# Fitting a minibinder to 3-dehydroquinate dehydratase

The surface this binder covers on bacterial 3-dehydroquinate dehydratase runs across short helices and loops to the edge of a strand. Hydrophobic side chains lie in the middle, with charged groups and exposed backbone around them. The 94-residue minibinder meets it mainly with its fourth and fifth helices.

Target sequence: MKALVLNGPNLNMLGVREPEIYGRETYEDLVALCKKAGSDAGFDEVAVYQSNHEGDLIDQIQQALGTYDGIVINPAAYTHTSVGLLDAVKAVSLPCIEVHISAVEDREEFRQISYVRAACIKTITGEGLQGYAHALRLLADHLQHG

Starting binder: SPEAAARLSPAERRELVRLAERLMRDSGASPADGRELARLILEGEPNEPYQHIADVFFRRRREGAFASEAEFRRDLKAAMVALNRILRRFGLPV

In silico complex, binder last:
């Protein structure tokens, strides 16, 4: 089994920007966590990708078809704006789990909308970076059992 | 979700069904789409109501129901907002 982990805008700045708000763990820590958790969950490969550009993320989703068995996505700023990501995940029909580092219920109503959620089997919020590990375990379980 | 929905009175369930059917009707969808949305809110997994709305909207786009991509995106956003409002009104997970 192979998993693709996609990260939207500014997630490459983890641990750098506003560490009092977003924590001090880095993007490199996130990549390592995903690969370790994926290996522990039974994935032969976990690819981790980040882009600030919607088109790059869409291209990665499209290219996942035939290469990866499932997707974990943190759309970041594209969460409440990108129908394009939703359209792409629906089109490839791969199992997809949405993850957010922080909880969404404390945000404005329009920021609580996630387009990509409509293409995802589960949405995980508010667990910090461990939400990615949780998502990979759920994805592995889904691929093995149903 | 079945667990969260189990707390609702019969009157609350009827109101929720009416609101879900209105959401789909206002989105130009069929009465059957409205009944399915209500069922998924009450009986489905948390993401399934959102999946259903998206499936309805993408089907209608394939059928030529929208004059532009901008109209499609605006109306899909409005449906998602409406679903969130229904869920919050009844204390169900968003």
């Amino acid at each position: 089994m192979k998993a693709l982990v996609l990260n939207g805008p500014n997630l490459n700045m983890l641990g750098v920007r506003e560490p009092e708000i977003y924590g001090r763990e880095t993007y490199e820590d996130l990549v390592a966590l995903c690969k370790k958790a994926g290996s522990d969950a039974g994935f032969d490969e976990v690819a981790v990708y980040q882009s600030n550009h919607e088109g790059d993320l869409i291209d990665q989703i499209q290219q996942a078809l035939g290469t990866y068995d499932g997707i974990v996505i943190n759309p970041a700023a594209y969460t409440h704006t990108s129908v394009g990501l939703l359209d792409a995940v629906k089109a490839v029909s791969l199992p997809c789990i949405e993850v957010h580092i922080s909880a969404v219920e404390d945000r404005e109503e329009f920021r609580q909308i996630s387009y990509v959620r409509a293409a995802c089997i589960k949405t995980i919020t508010g667990e910090g970076l461990q939400g990615y590990a949780h998502a990979l375990r759920l994805l592995a379980d889904h691929l093995q059992h149903g | 979700s079945p667990e969260a929905a189990a707390r609702l009175s019969p009157a609350e369930r009827r109101e929720l069904v009416r609101l879900a059917e209105r959401l789909m009707r206002d989105s130009g969808a069929s009465p059957a789409d409205g009944r399915e949305l209500a069922r998924l809110i009450l009986e489905g997994e948390p993401n399934e109501p959102y999946q259903h709305i998206a499936d309805v909207f993408f089907r209608r786009r394939r059928e030529g129901a929208f004059a532009s991509e901008a109209e499609f995106r605006r109306d899909l956003k409005a449906a998602m907002v409406a679903l969130n409002r229904i869920l919050r009104r009844f204390g169900l997970p968003v």

Every structure and binding effect here is computed, not measured, and could be mistaken. Each candidate adds substitutions to the incumbent, the best design so far, and is compared with it.

## 1. Binder positions 47 and 72

The binder's Asn47 lies against target Arg117 and Lys122 and hydrogen-bonds to Thr123 and the Cys120 backbone. Its Phe72 grazes target Val83. After changing asparagine 47 to arginine and phenylalanine 72 to leucine, how does binding compare?

Result: Predicted binding is far worse, and the starting design stays.

No reliable pose emerges. A long, positive arginine may suit its positive neighbours poorly, but either substitution could be responsible.

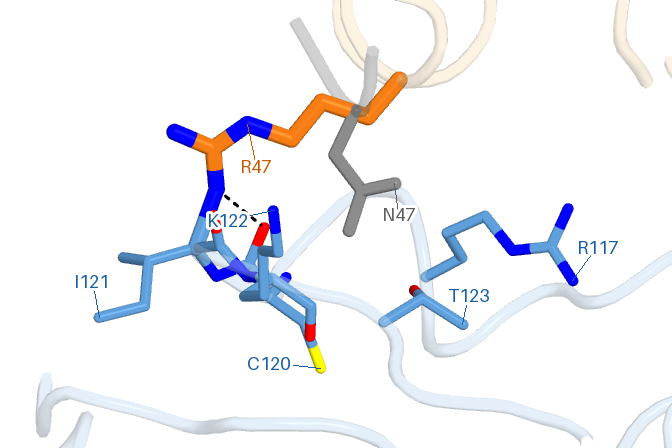
Asparagine 47 to arginine, with the old side chain gray, the new one orange, and target residues including Arg117, Cys120 and Thr123 blue. Throughout, dashed lines are the polar contacts of just the one model drawn; some don't hold up in repeat predictions, and the text doesn't count them.

## 2. Binder positions 76 and 88

Leu76 rests on target Val83 and Tyr115, while Arg88 hydrogen-bonds to target Gln112. What do leucine 76 to lysine and arginine 88 to leucine do to affinity?

Result: Predicted affinity falls sharply, so neither is kept.

The binder cannot be placed with confidence. Burying a charge against a hydrophobic patch is one plausible cost.

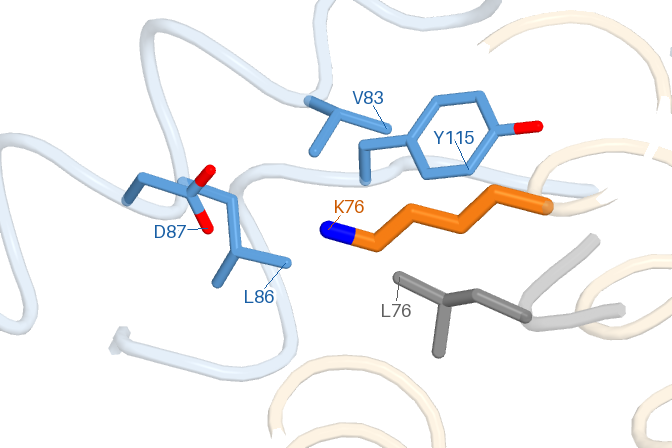
Leucine 76 to lysine, beside target Val83, Leu86, Asp87 and Tyr115.

## 3. Binder positions 76 and 88

Leu76 still meets target Val83 and Tyr115, and Arg88 meets Gln112. With leucine 76 to arginine and arginine 88 to tyrosine, would the complex be more or less stable?

Result: It is predicted to be much less stable, and the incumbent stands.

The pose is again uncertain. Both charged replacements suggest that position 76 prefers a hydrophobe, though neither is tested alone.

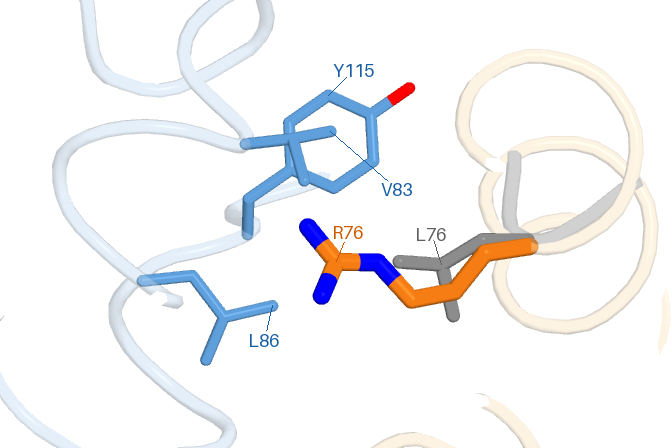
Leucine 76 to arginine, laid onto the earlier design's pose near target Val83, Leu86 and Tyr115.

## 4. Binder positions 47 and 54

Asn47 bonds to target Cys120 and Thr123, and Ala54 sits just within reach of target Leu86, Lys90 and Ala118. Would asparagine 47 to glycine with alanine 54 to leucine improve our hit?

Result: No, it is a large predicted setback and is dropped.

There is no trustworthy pose to inspect. Glycine has no side chain for hydrogen bonding, and leucine may crowd the interface.

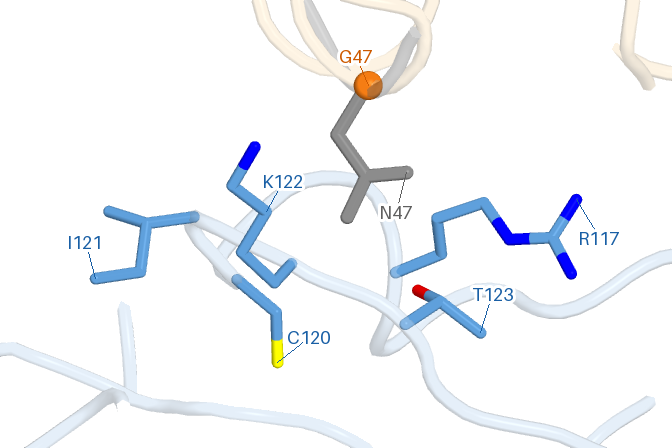
Asparagine 47 to glycine, laid onto the earlier design's pose near target Arg117, Cys120 and Thr123.

## 5. Binder position 84

Asn84 only brushes target Gln112 and Ile113. Following asparagine 84 to histidine, how does the binder compare with the incumbent?

Result: It is predicted to bind better and becomes the incumbent.

His84 settles against target Glu109, Gln112 and Ile113 and hydrogen-bonds to Gln112, while binder Arg88 loses its own bond there. The larger polar ring probably fills space that asparagine leaves open. Binder Lys77 also gains a hydrogen bond to the target's Thr81 backbone.

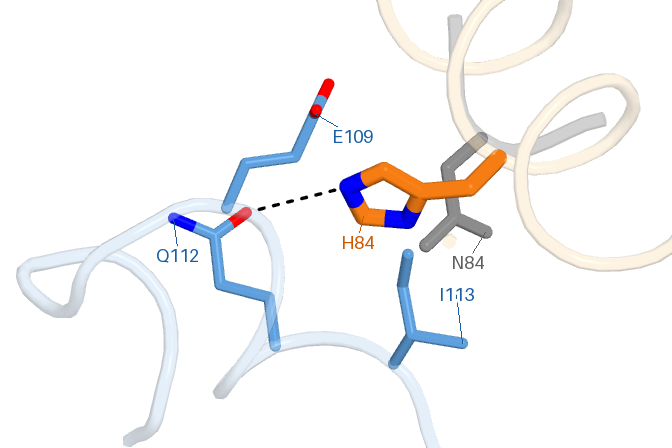
Asparagine 84 to histidine, with target Glu109, Gln112 and Ile113.

## 6. Binder position 80

In the new incumbent, Met80 lies against target Tyr115 and Ala118. How does methionine 80 to tyrosine affect affinity?

Result: Predicted affinity drops steeply, so methionine stays.

Tyr80 touches target Ile113 and Tyr115, but binder Lys77 loses hold of target Thr81 and Val83. The rigid ring may be too bulky to let the helix sit as before.

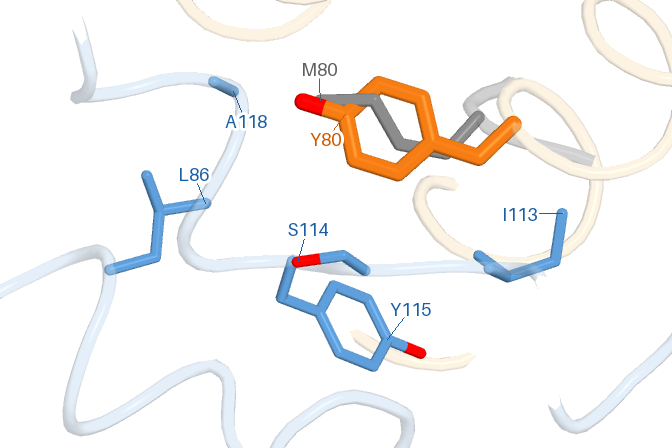
Methionine 80 to tyrosine, among target Ile113, Tyr115 and Ala118.

## 7. Binder positions 51 and 80

Gln51 touches target Ala118 and hydrogen-bonds to the Cys120 backbone, while Met80 meets Tyr115 and Ala118. Would glutamine 51 to arginine with methionine 80 to valine make the complex more or less stable?

Result: It is predicted to be more stable, and both substitutions carry forward.

Arg51 gives up the hydrogen bond but stretches across target Ala118 and Ile121. Val80 keeps Tyr115, binder Ala54 closes onto Ala118, and Arg88 regains its bond to Gln112. A smaller residue at 80 may allow a closer fit, though the credit cannot be divided.

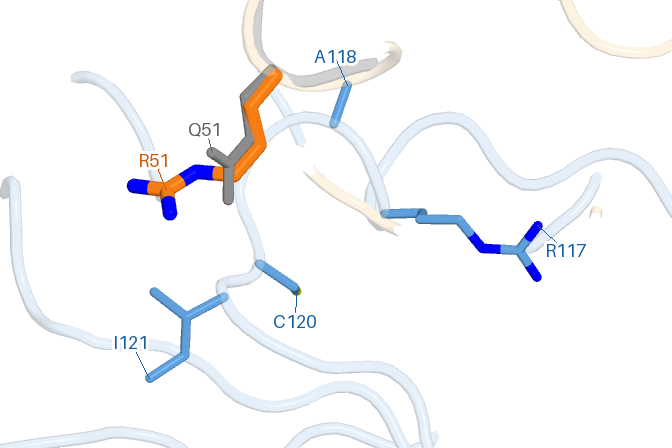
Glutamine 51 to arginine, near target Ala118, Cys120 and Ile121.

## 8. Binder positions 73 and 88

Arg73 leans on target Val83, and Arg88 bonds to target Gln112. Would swapping in arginine 73 to glutamate and arginine 88 to lysine improve our hit?

Result: Yes, it is a predicted improvement and becomes the incumbent.

Glu73 still meets Val83, while Lys88 merely skims target Glu105 and Gln112. These contacts do not explain the gain, but they suggest that the bond from position 88 is dispensable.

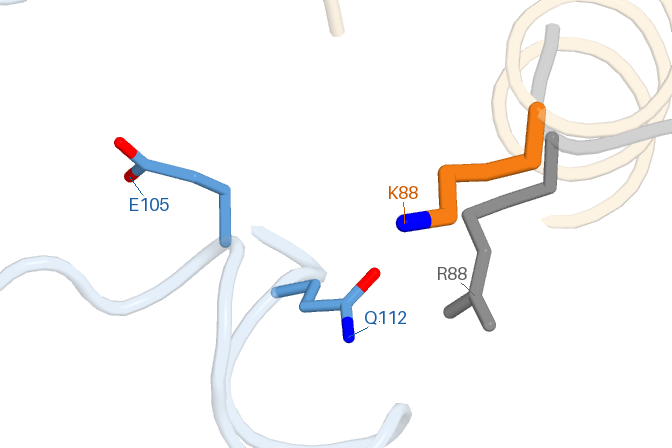
Arginine 88 to lysine, near target Glu105 and Gln112.

## 9. Binder positions 54 and 81

Ala54 sits on target Ala118, and Val81 on target Ile113. After alanine 54 to valine and valine 81 to tyrosine, how does binding compare?

Result: Predicted binding is far worse, and the candidate is set aside.

Val54 adds target Leu86 and Lys90, and Tyr81 keeps Ile113. However, binder Asn47 slips off Ile121 and Arg51 off Ala118. Extra bulk at either site may push the helices out of place.

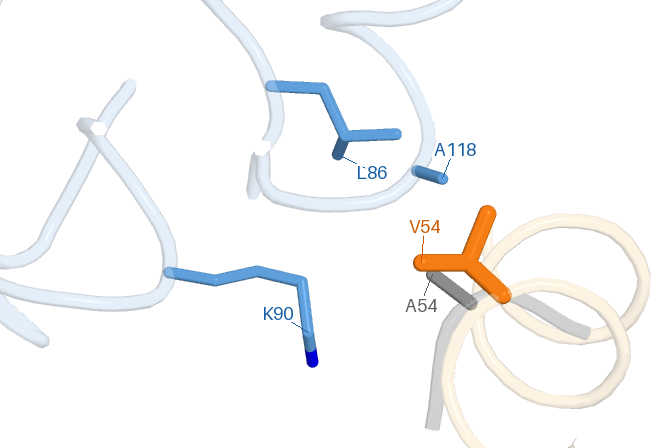
Alanine 54 to valine, facing target Leu86, Lys90 and Ala118.

## 10. Binder positions 47 and 55

Asn47 touches target Arg117, Ile121 and Lys122 and bonds to Cys120 and Thr123. Asp55 forms a salt bridge with target Lys90. What do asparagine 47 to serine and aspartate 55 to tyrosine do to affinity?

Result: Predicted affinity is much lower, so the incumbent remains.

Ser47 reaches only Ile121, bonding to its backbone, and Tyr55 finds no lasting partner. Either the shorter reach or the missing salt bridge could explain the decline.

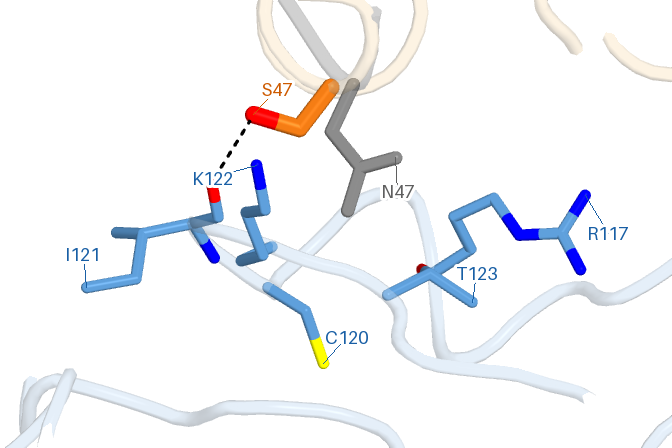
Asparagine 47 to serine, beside target Cys120, Ile121 and Thr123.

## 11. Binder positions 77 and 85

Lys77 bonds to the target's Thr81 backbone and lies along Val83 and Tyr115. Arg85 pairs with target Glu109. With lysine 77 to proline and arginine 85 to leucine, would the complex be more or less stable?

Result: It is predicted to be far less stable, and neither is kept.

Pro77 retains the packing without the hydrogen bond, Leu85 hardly reaches Glu109, and binder His84 shifts its bond from Gln112 to Glu109. The lost polar links probably matter, and proline may also strain the helix.

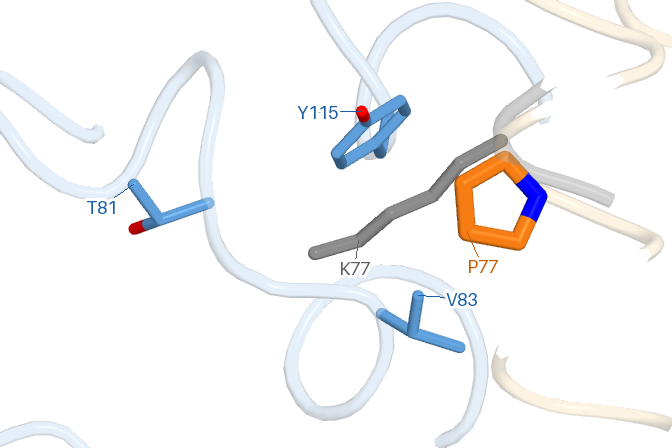
Lysine 77 to proline, with target Thr81, Val83 and Tyr115.

## 12. Binder position 47

Asn47 combines packing on target Arg117, Ile121 and Lys122 with hydrogen bonds to Cys120 and Thr123. Would asparagine 47 to methionine improve our hit?

Result: No, the predicted setback is large, and asparagine stays.

Met47 touches Arg117, Ile121 and Lys122 but makes no hydrogen bonds, while binder Tyr50 leaves Arg117 and Arg51 leaves Ala118. As a lone substitution, this is the clearest sign that the site needs the amide's polar grip.

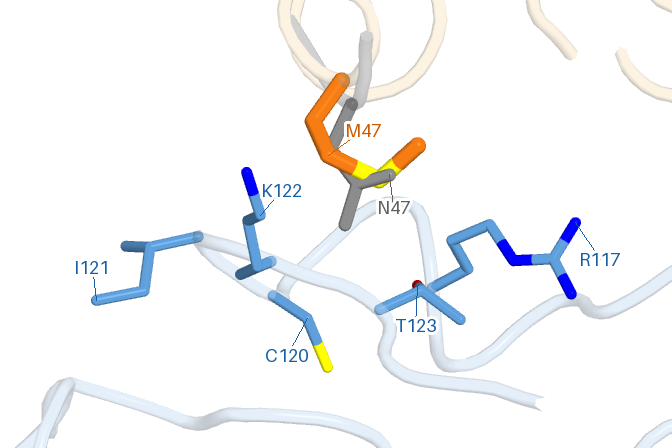
Asparagine 47 to methionine, among target Arg117, Cys120, Ile121, Lys122 and Thr123.

## 13. Binder positions 54 and 85

Ala54 contacts target Ala118, and Arg85 forms a salt bridge with target Glu109. Following alanine 54 to lysine and arginine 85 to glutamate, how does the binder compare?

Result: It is predicted to bind far worse and is dropped.

Lys54 spreads over target Leu86, Lys90, Ala118 and Ala119, and the bridge from binder Asp55 to Lys90 disappears. Glu85 faces the equally negative Glu109. Crowding and charge repulsion are both plausible causes.

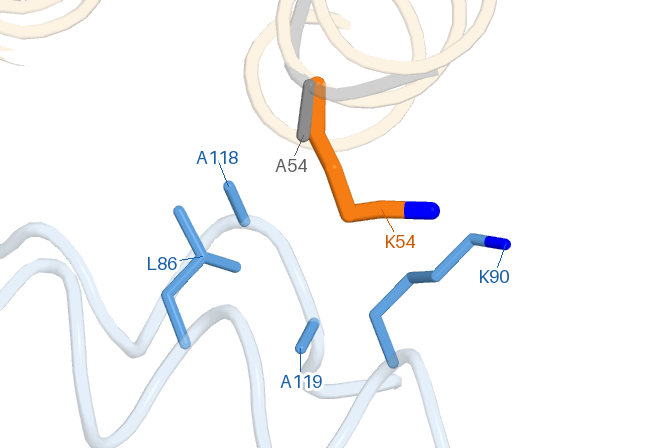
Alanine 54 to lysine, against target Leu86, Lys90, Ala118 and Ala119.

## 14. Binder positions 47 and 55

Asn47 bonds to target Cys120 and Thr123, and Asp55 pairs with target Lys90. How do asparagine 47 to aspartate and aspartate 55 to serine affect affinity?

Result: Predicted affinity falls a long way, leaving the incumbent in place.

Asp47 gains a salt bridge to Arg117 and still bonds to Thr123, but loses Cys120, perhaps because a carboxylate cannot donate a hydrogen bond. Ser55 holds no consistent contact. The new bridge apparently cannot offset these losses.

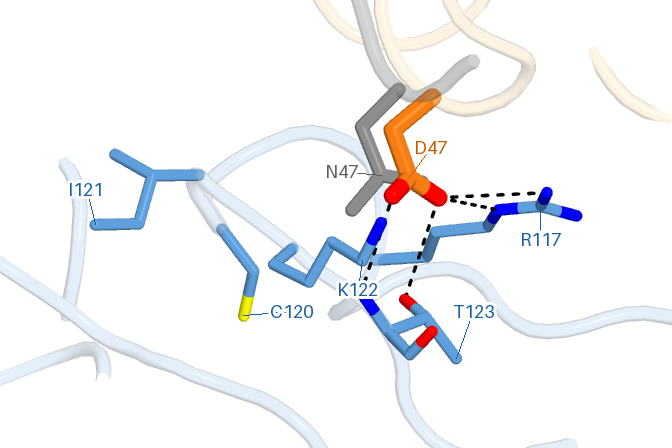
Asparagine 47 to aspartate, near target Arg117, Cys120 and Thr123.

## 15. Binder positions 51 and 80

Arg51 spans target Ala118 and Ile121, and Val80 touches target Tyr115. Would arginine 51 to asparagine with valine 80 to phenylalanine make the complex more or less stable?

Result: It is predicted to be less stable, so neither carries forward.

Asn51 keeps only Ala118. Phe80 reaches target Leu86, Ile113, Tyr115 and Ala118, while binder Ala54 moves from Ala118 to Leu86. As with tyrosine, the ring may disturb the fit, although the shorter side chain at 51 could also be the cause.

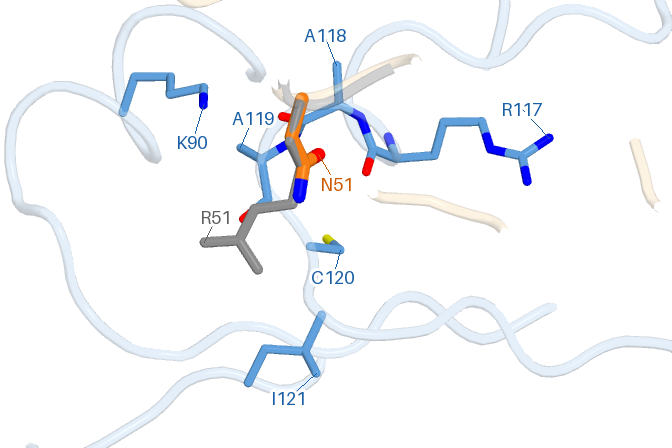
Arginine 51 to asparagine, near target Ala118, Cys120 and Ile121.

## 16. Binder positions 58 and 73

Phe58 covers target Leu86, Asp87 and Lys90, and Glu73 touches target Val83. Would phenylalanine 58 to glycine with glutamate 73 to leucine improve our hit?

Result: No, it is a major predicted setback, and the incumbent holds.

Gly58 offers no persistent contact, whereas Leu73 still meets Val83. Losing the broad ring, and putting flexible glycine in a helix, seems the likelier cause, though it is not isolated.

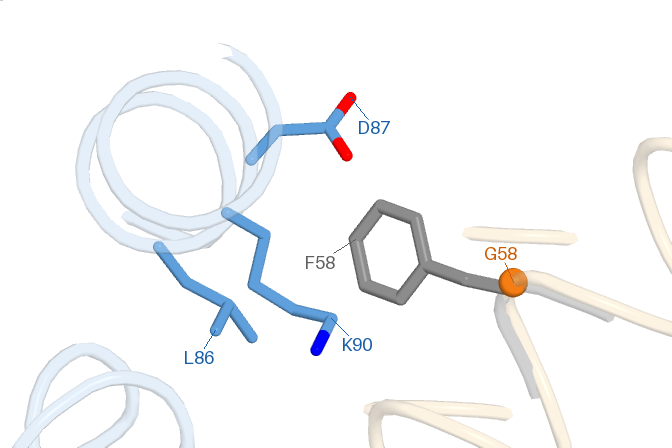
Phenylalanine 58 to glycine, opposite target Leu86, Asp87 and Lys90.

## 17. Binder position 50

Tyr50 lies against target Arg117 and Ala118. After tyrosine 50 to glutamine, how does binding compare with the incumbent's?

Result: Predicted binding is worse, and tyrosine stays.

Gln50 keeps Ala118 and bonds to the target's Ser114 backbone, but leaves Arg117. Binder Ala54 and Val81 also lose their contacts with Ala118 and Ile113. The ring's flat surface seems worth more here than a new hydrogen bond.

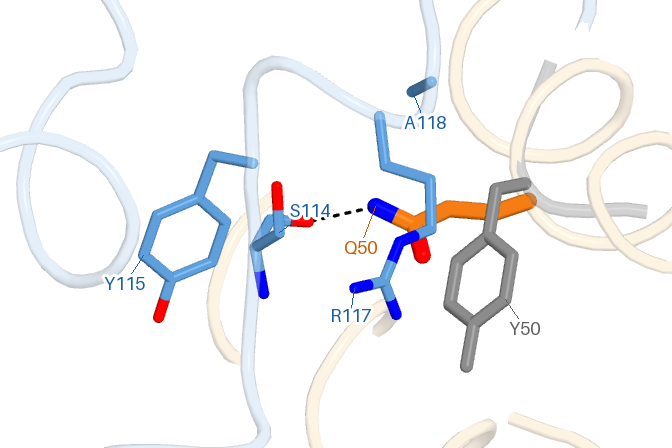
Tyrosine 50 to glutamine, with target Ser114, Arg117 and Ala118.

## The final design

Candidate 8 is the best overall, with a confidently modelled interface and predicted binding far better than the start. It carries glutamine 51 to arginine, arginine 73 to glutamate, methionine 80 to valine, asparagine 84 to histidine and arginine 88 to lysine.

Final binder: SPEAAARLSPAERRELVRLAERLMRDSGASPADGRELARLILEGEPNEPYRHIADVFFRRRREGAFASEAEFERDLKAAVVALHRILKRFGLPV

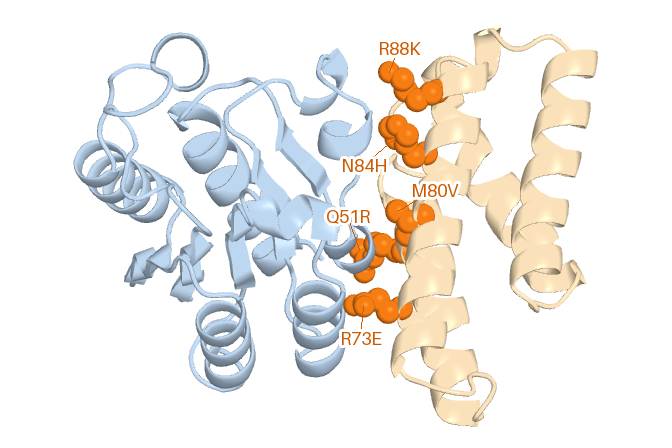
The final complex, with the target pale blue, the binder pale orange and side chains that differ from the start as orange spheres.

## What this target wants

On the binder's fourth helix, the predictions favor asparagine at 47, bonding to target Cys120 and Thr123, and an aromatic ring at 50 against Arg117. Paired substitutions also point to a long side chain at 51, little bulk at 54, an acid at 55 for Lys90, and a broad hydrophobe at 58.

On the fifth helix, they favor histidine at 84 beside target Gln112. Less directly, they support compact hydrophobes at 76, 80 and 81 over Val83, Tyr115 and Ile113, lysine at 77 reaching the Thr81 backbone, and a positive charge at 85 for Glu109. The salt bridges from binder Glu45 to target Lys122 and from binder Arg61 to target Asp87 persist but go untested.

The predictions argue against charge at 76, aromatic rings at 80, larger residues at 54, glycine or proline in these helices, and giving up the salt bridges at 55 and 85. Added contacts appear to help only when the surrounding fit survives them.